User: The target is a FAS1-like dehydratase domain-containing protein: MNETMNPLTDQIKDMIGMTAERVEASPPWGIEREGLRIFTNAIMDPDPRYWDDEFAKETKFGGIVTPPIYCSYLGRKTLAGVEDPVSRAFRENPNSDGIGGVRDADPDDKGALPKIPTPLKRILNAGNEIELRQYPKLGDHIFRQAKYGDVKGRVTKDGTPMLIVTTETTYTNQDGDVLCILSASTIRR

The starting design is a 64-residue minibinder: SKYLSISDFSMKDIVKALRKYNPEYTEEDFKILLMLGGWVEIFEDEDGNIWLYIIASDKKYRLN

This is the structural model for those sequences.
């Protein structure tokens, strides 16, 4: 088989728009203060809207909200006693950047999309975008639902095949309100 | 300016540099930041300063 052919097969085209199961991303008690404090400290964001009740009460939100990207972080946390993928990456290779461990789908994740059927094994980050509809709030229960938003195939001038895969994850609250939509693009080659 | 890989730097050295801005910053904090994936970048400017850019908060911190 000639590897210079465009890798976007009819089988892969049919996966565009494919939507996974909606699953809860937040812990059973929802968004709470200590988890938010730890996160905003880690991203070094001192904005009082994330921690100061008196400040937050006077905003248009009427209370504490989270950074929009917090929804994405909640989906990556693990249970007590279960090693998270960043810690595992560093334990297995102290010279890891840690990020590679979080890009692979968790095989136990019921919200995961089926794998793209391609022999192209190298996966590269190709960008992230976030569309904010509504800020998450303290007490919200966060749900995520992933979709293949687009898949494009290319063959470079030197004959290298590549796929550009865009996954859209919609984050909703307990009432079904859309909070944000995260688009993540990767290159397979 | 040019973008650099996070893997070119040790986690301990990055955290040590970030403690200049937040003395209580830990390796566990940095692991949380890494869970954001592509929302963290490292770049070198034309003067040789190396910056950690936290896209999520739109803030950058000098590492060198």
């Amino acid at each position: 088989m000639n590897e210079t052919m465009n890798p976007l097969t009819d089988q892969i085209k049919d996966m565009i728009g494919m939507t996974a199961e909606r699953v809860e991303a937040s812990p059973p008690w929802g968004i709470e203060r200590e988890g938010l404090r730890i996160f905003t400290n880690a991203i070094m964001d001192p904005d009082p809207r994330y921690w100061d009740d008196e400040f937050a009460k006077e905003t248009k939100f009427g209370g504490i909200v989270t950074p929009p990207i917090y929804c994405s972080y909640l989906g990556r946390k693990t249970l007590a006693g279960v090693e998270d993928p960043v810690s595992r990456a560093f334990r297995e290779n102290p010279n890891s950047d840690g990020i590679g461990g979080v890009r692979d789908a968790d095989p136990d994740d019921k919200g995961a999309l089926p794998k793209i059927p391609t022999p192209l094994k190298r996966i590269l980050n190709a960008g992230n975008e976030i569309e904010l509809r509504q800020y998450p709030k303290l007490g919200d229960h966060i749900f995520r639902q992933a979709k293949y938003g687009d898949v494009k195939g290319r063959v470079t001038k030197d004959g290298t095949p590549m796929l550009i895969v865009t996954t859209e994850t919609t984050y909703t609250n307990q009432d079904g309100d859309v909070l944000c939509i995260l688009s993540a693009s990767t290159i397979r080659r | 300016s040019k973008y650099l890989s996070i893997s070119d730097f040790s986690m301990k050295d990055i955290v040590k540099a970030l403690r200049k801005y937040n003395p209580e910053y830990t390796e566990e904090d940095f692991k949380i930041l890494l869970m954001l994936g592509g929302w963290v970048e490292i770049f070198e400017d034309e003067d040789g300063n190396i910056w950690l850019y936290i896209i999520a908060s739109d803030k950058k911190y000098r590492l060198n």

Where do they meet?

Expert: At a mostly helical target surface, including Asn41 to Met44, Tyr73, Val86 and Phe90, with nearby loops and strands. All structures and binding outcomes here are computed, not measured. Each trial alters the best binder so far, the baseline, and contacts name the binder residue first.

User: Binder loop residue Gly37 only grazes target Ile99. I'm tempted to drop G37P. Would I miss a better predicted binder?

Expert: Yes, it is predicted to bind better and becomes the baseline. Pro37 packs against target Arg76 and Val102, and its backbone hydrogen-bonds to Asn128. Replacing flexible glycine may steady the loop while adding contact surface.

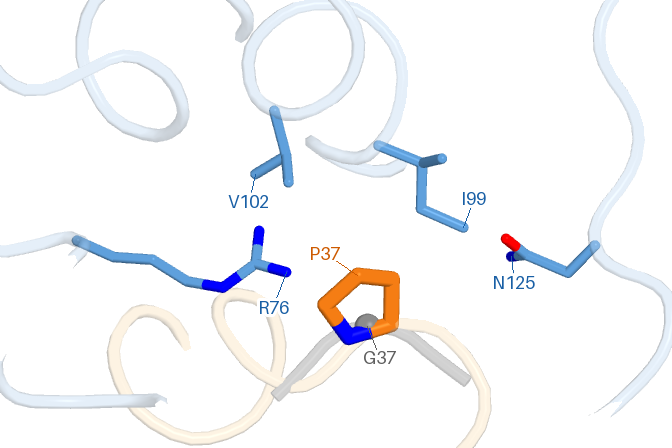
G37P near target Arg76, Ile99, Val102 and Asn125, with the old side chain gray, the new orange and target residues blue. Only one of the repeated predictions is pictured each time, with dashes for its possible hydrogen bonds; some don't hold up in repeat predictions, and the text doesn't count them.

User: Binder Met11 touches target Phe90, Asp29 hydrogen-bonds to Asn41, and Pro37 sits as described. What happens with M11F/D29N/P37S?

Expert: Predicted binding stays about level, so the baseline stands. Phe11 still meets Phe90, Asn29 adds a hydrogen bond to target Ile38's backbone, and Ser37 merely brushes Asn125. Gains and losses may cancel.

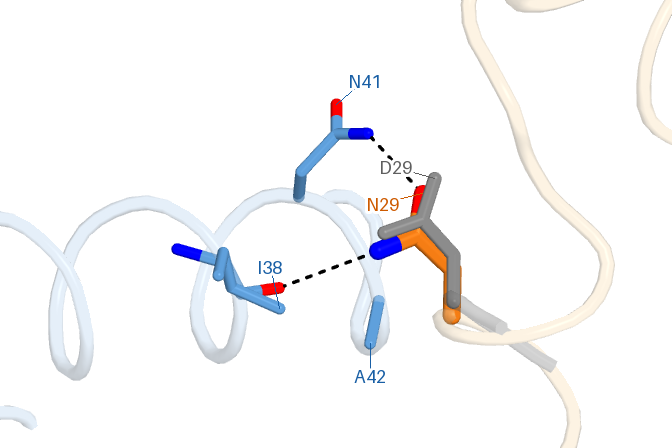
D29N with target Ile38, Asn41 and Ala42.

User: Binder Ile6 touches target Asp97, Ala17 has no steady partner, and Trp39 lies against Ile69, Asn128 and Ile130. So if I introduce I6L/A17G/W39Q, does binding go down?

Expert: No, it is predicted to hold roughly steady, leaving the baseline unchanged. Leu6 keeps Asp97, while Gly17 and Gln39 make no lasting contact. The tryptophan seems dispensable.

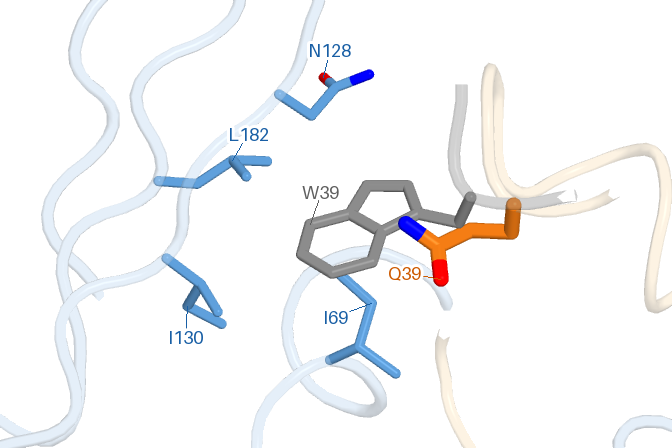
W39Q with target Ile69, Asn128, Ile130 and Leu182.

User: Binder loop residue Asn22 hydrogen-bonds to target Asn41. Could you help me understand how N22Q affects recognition?

Expert: Modelled recognition looks essentially the same, and Asn22 stays. Gln22 bonds to Asn41's backbone and touches Met44, but binder Asp29 loses its bond to Asn41, plausibly an even trade.

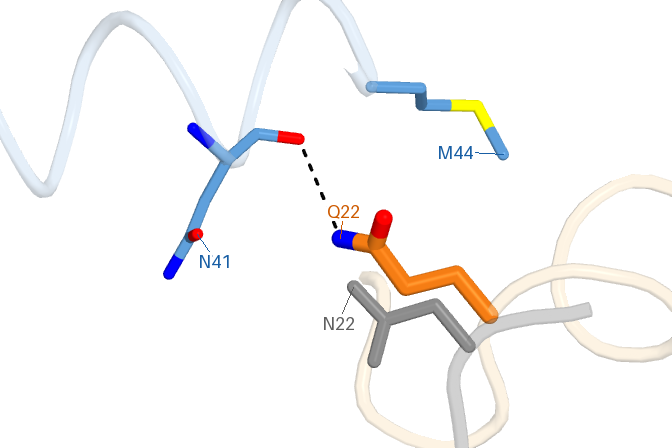
N22Q with target Asn41 and Met44.

User: Binder Leu18, Leu36 and Ala56 touch target Met44, Phe39 and Ile43 respectively. Would skipping L18M/L36M/A56L mean missing an improvement?

Expert: No, drop it; predicted binding declines. Met18 keeps Met44, Met36 adds Ile69 and Tyr73, and Leu56 adds Ile69, but Pro37 loses its bond to Asn128. The larger groups may crowd the interface.

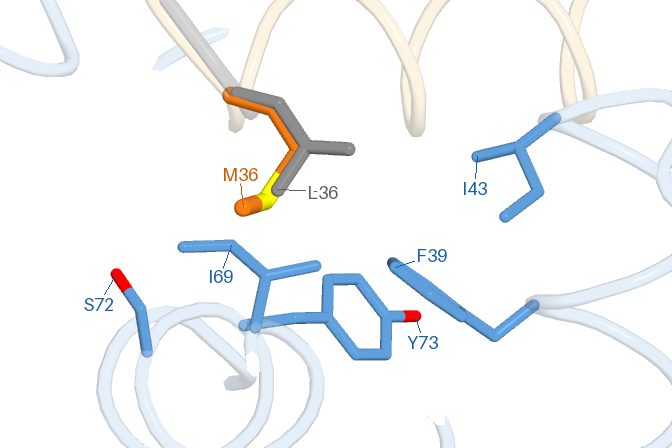
L36M with target Phe39, Ile43, Ile69, Ser72 and Tyr73.

User: Ile32, in the binder's second helix, nestles against target Phe39, Ala42 and Tyr73. What does I32F do?

Expert: Predicted binding deteriorates sharply, so Ile32 stays. Phe32 loses all those partners and rests on target Ile38 instead. This hydrophobic recess probably suits isoleucine's compact, branched shape better than a flat ring.

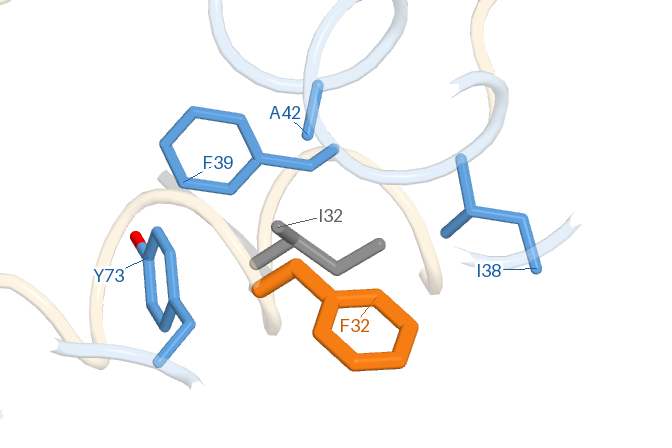
I32F with target Ile38, Phe39, Ala42 and Tyr73.

User: Binder Ser7 touches target Asp97, while Asn22 and Trp39 sit as before. Does binding go down with S7E/N22L/W39F?

Expert: Yes, the prediction drops steeply, and the set is discarded. The binder shifts: Glu7 grazes target Arg103, Leu22 cannot hydrogen-bond through its side chain, and Phe39 retains only Ile69. Since Gln39 was tolerated, I suspect the lost Asn41 bond or repulsion between Glu7 and Asp97.

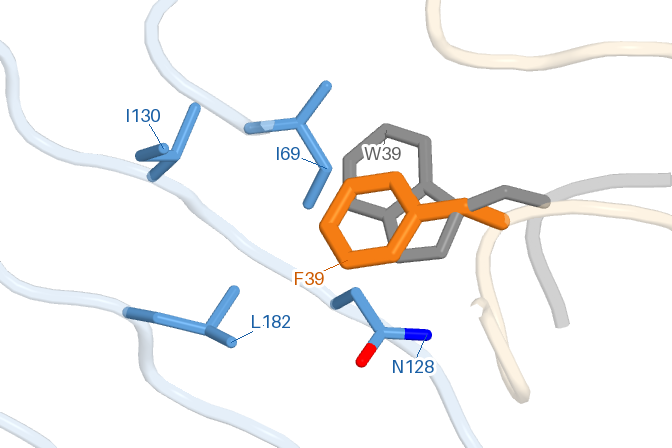
W39F with target Ile69, Asn128, Ile130 and Leu182.

User: Binder Ile6 touches target Asp97, Gly38 skims Asn125 and Asn128, and Tyr61 packs against Met44 and bonds to its backbone. How does I6L/G38D/Y61F affect recognition?

Expert: Predicted recognition improves, making this the baseline. Asp38 forms a salt bridge with target Arg103 and a hydrogen bond with Asn125. Leu6 makes only glancing contact, and Phe61 keeps the packing without the bond. A carboxylate suits that polar patch, though its contribution isn't isolated.

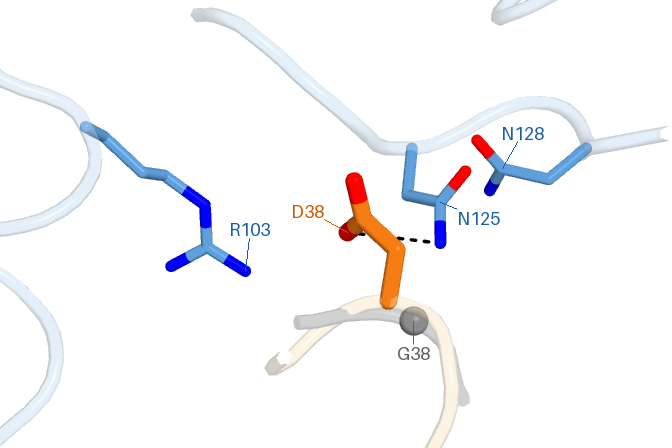
G38D with target Arg103, Asn125 and Asn128.

User: Binder Lys31 touches target Val86, Ile32 meets Ala42 and Tyr73, and Leu36 contacts Phe39, Ile69, Ser72 and Tyr73. Would I lose a better candidate by dropping K31A/I32L/L36Y?

Expert: No, drop it; predicted binding is far weaker. Ala31 hardly reaches Val86, Leu32 stays in the recess, and Tyr36 bonds to the Ser72 and Tyr73 backbone but leaves target Phe39 and Ile69. Those bonds may not repay the lost hydrophobic packing.

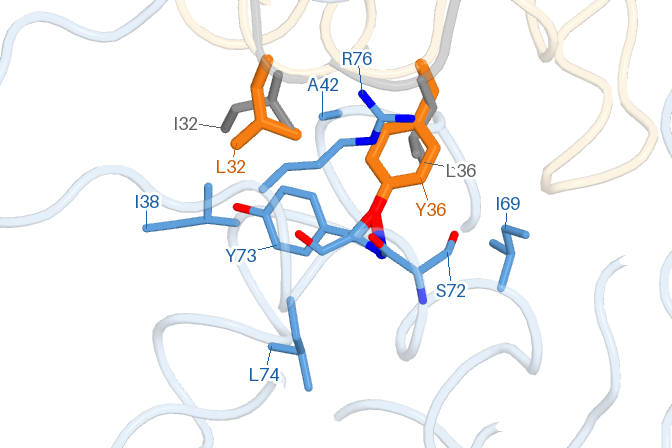
L36Y/I32L with target Ala42, Ile69, Ser72, Tyr73 and Arg76.

User: Binder Lys31 touches target Val86, Leu34 spans Val86, Phe90 and Ile99, and Ala56 meets Ile43. What happens with K31R/L34V/A56L?

Expert: Binding is expected to deteriorate, so the baseline holds. Arg31 moves to Phe90, Val34 keeps only Phe90, and Leu56 adds Ile69. Valine may be too short to span the patch, though A56L also featured in an earlier decline.

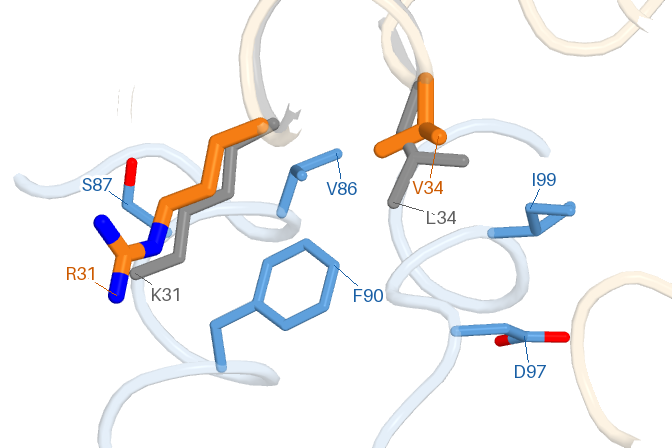
L34V/K31R with target Val86, Phe90 and Ile99.

User: Binder Tyr21 grazes target Met44, Asp29 bonds to Asn41, and Met35 lies along Tyr73, Arg76 and Asp84 to Val86. Does Y21L/D29F/M35A lower binding?

Expert: Yes, predicted binding falls heavily, and none is kept. Leu21 packs against Met44, but Phe29 loses the Asn41 bond and Ala35 retains only Arg76. Either the missing polar anchor or the space methionine leaves could be responsible.

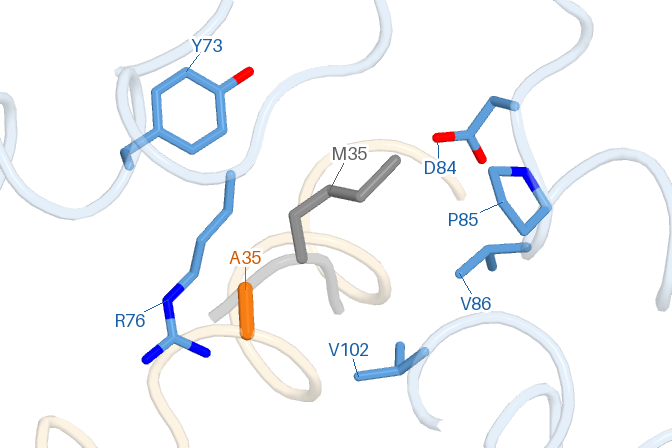
M35A with target Tyr73, Arg76, Asp84, Pro85 and Val86.

User: Binder Ser7 touches target Asp97, Asp29 bonds to Asn41, and Ile32 meets Ala42 and Tyr73. How does recognition respond to S7H/D29Q/I32L?

Expert: It suffers badly in the prediction, so the baseline remains. His7 bonds to target Asn95's backbone and Leu32 keeps isoleucine's partners, but neither Gln29 nor Asn22 bonds to Asn41. That loss may matter, as may leucine's different branching.

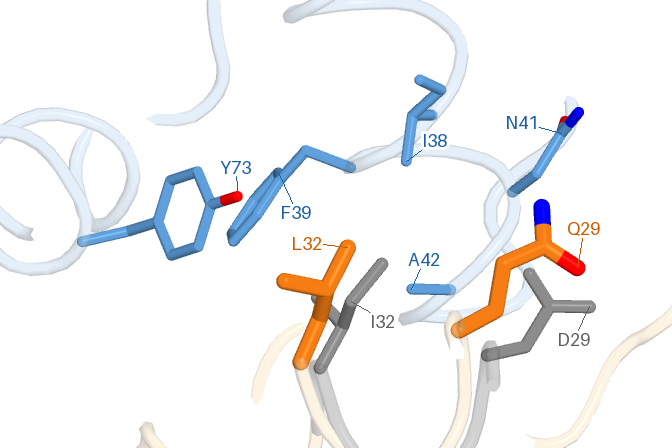
I32L/D29Q with target Phe39, Asn41, Ala42 and Tyr73.

User: Binder Phe30 has no steady partner, Lys31 touches target Val86, and Trp39 contacts Ile69, Asn128, Ile130 and Leu182. Would leaving out F30Y/K31I/W39P cost me an improvement?

Expert: Yes, it is predicted to bind better and becomes the baseline. Tyr30 brushes Phe90, Ile31 packs against Val86, and Pro39 meets Ile99, while Pro37 takes up Ile69 and Asn128. Isoleucine may suit nonpolar Val86, and proline may stiffen the loop, but their effects can't be separated.

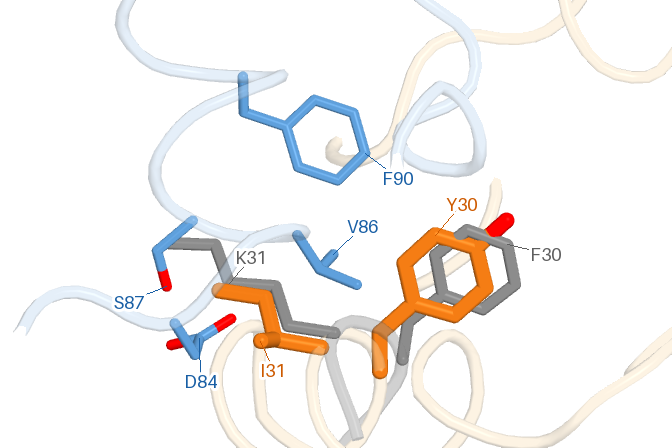
K31I/F30Y with target Asp84, Val86, Ser87 and Phe90.

User: Binder Asn22 bonds to target Asn41, Ile32 meets Ala42 and Tyr73, and Met35 packs against Tyr73 and Asp84. What happens with N22Y/I32F/M35Y?

Expert: Predicted binding deteriorates severely, and the set is dropped. The binder's placement is too uncertain to read contacts from, though I32F was already costly alone.

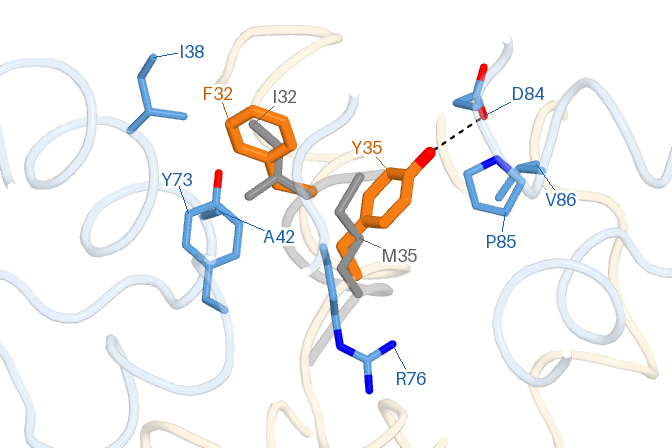
M35Y/I32F with target Ala42, Tyr73, Arg76 and Asp84.

User: Binder Leu33 touches target Ile43, with Asn22 and Ile32 as just described. If I introduce N22Y/I32H/L33M, does binding go down?

Expert: Yes, by a lot in the prediction, so the baseline stands. Tyr22 still bonds to Asn41, but His32 moves to target Ile38, Met33 trades Ile43 for Ala42 and Met44, and Asp29 loses its contacts. Again, a ring at position 32 seems not to fit.

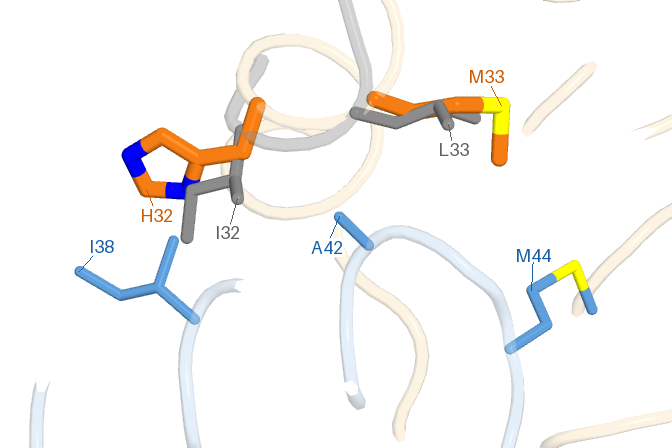
I32H/L33M with target Ile38, Ala42 and Met44, the old binder laid onto the new pose.

User: Which design is best overall?

Expert: The one carrying I6L/F30Y/K31I/G37P/G38D/W39P/Y61F, predicted to bind far better than the start, with a confidently modelled interface: SKYLSLSDFSMKDIVKALRKYNPEYTEEDYIILLMLPDPVEIFEDEDGNIWLYIIASDKKFRLN

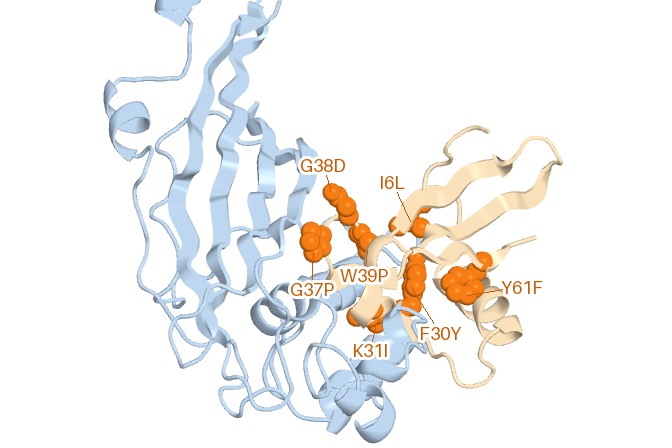
The final complex, with the target pale blue, the binder pale orange and side chains differing from the start as orange spheres.

User: What does this target want from a binder?

Expert: The predictions favor aliphatic side chains along the binder's second helix and just beyond: Ile32 against target Ala42 and Tyr73, Leu33 against Ile43, Ile31 and Leu34 against Val86, Met35 along Tyr73, and Leu36 against Phe39 and Ile69.

Around that core, they favor hydrogen-bonding groups at binder positions 22 and 29 for target Asn41, aromatics at 25 and 61 against Met44, and a Pro37, Asp38, Pro39 loop whose carboxylate finally bonds to target Asn125 and Asn128.

Above all, they argue against a ring at binder position 32, where even leucine appears only in much weaker predicted binders. Shortening 34 or 35, enlarging 36 or 56, and losing the Asn41 bonds also look unfavorable, though that evidence comes from combined substitutions.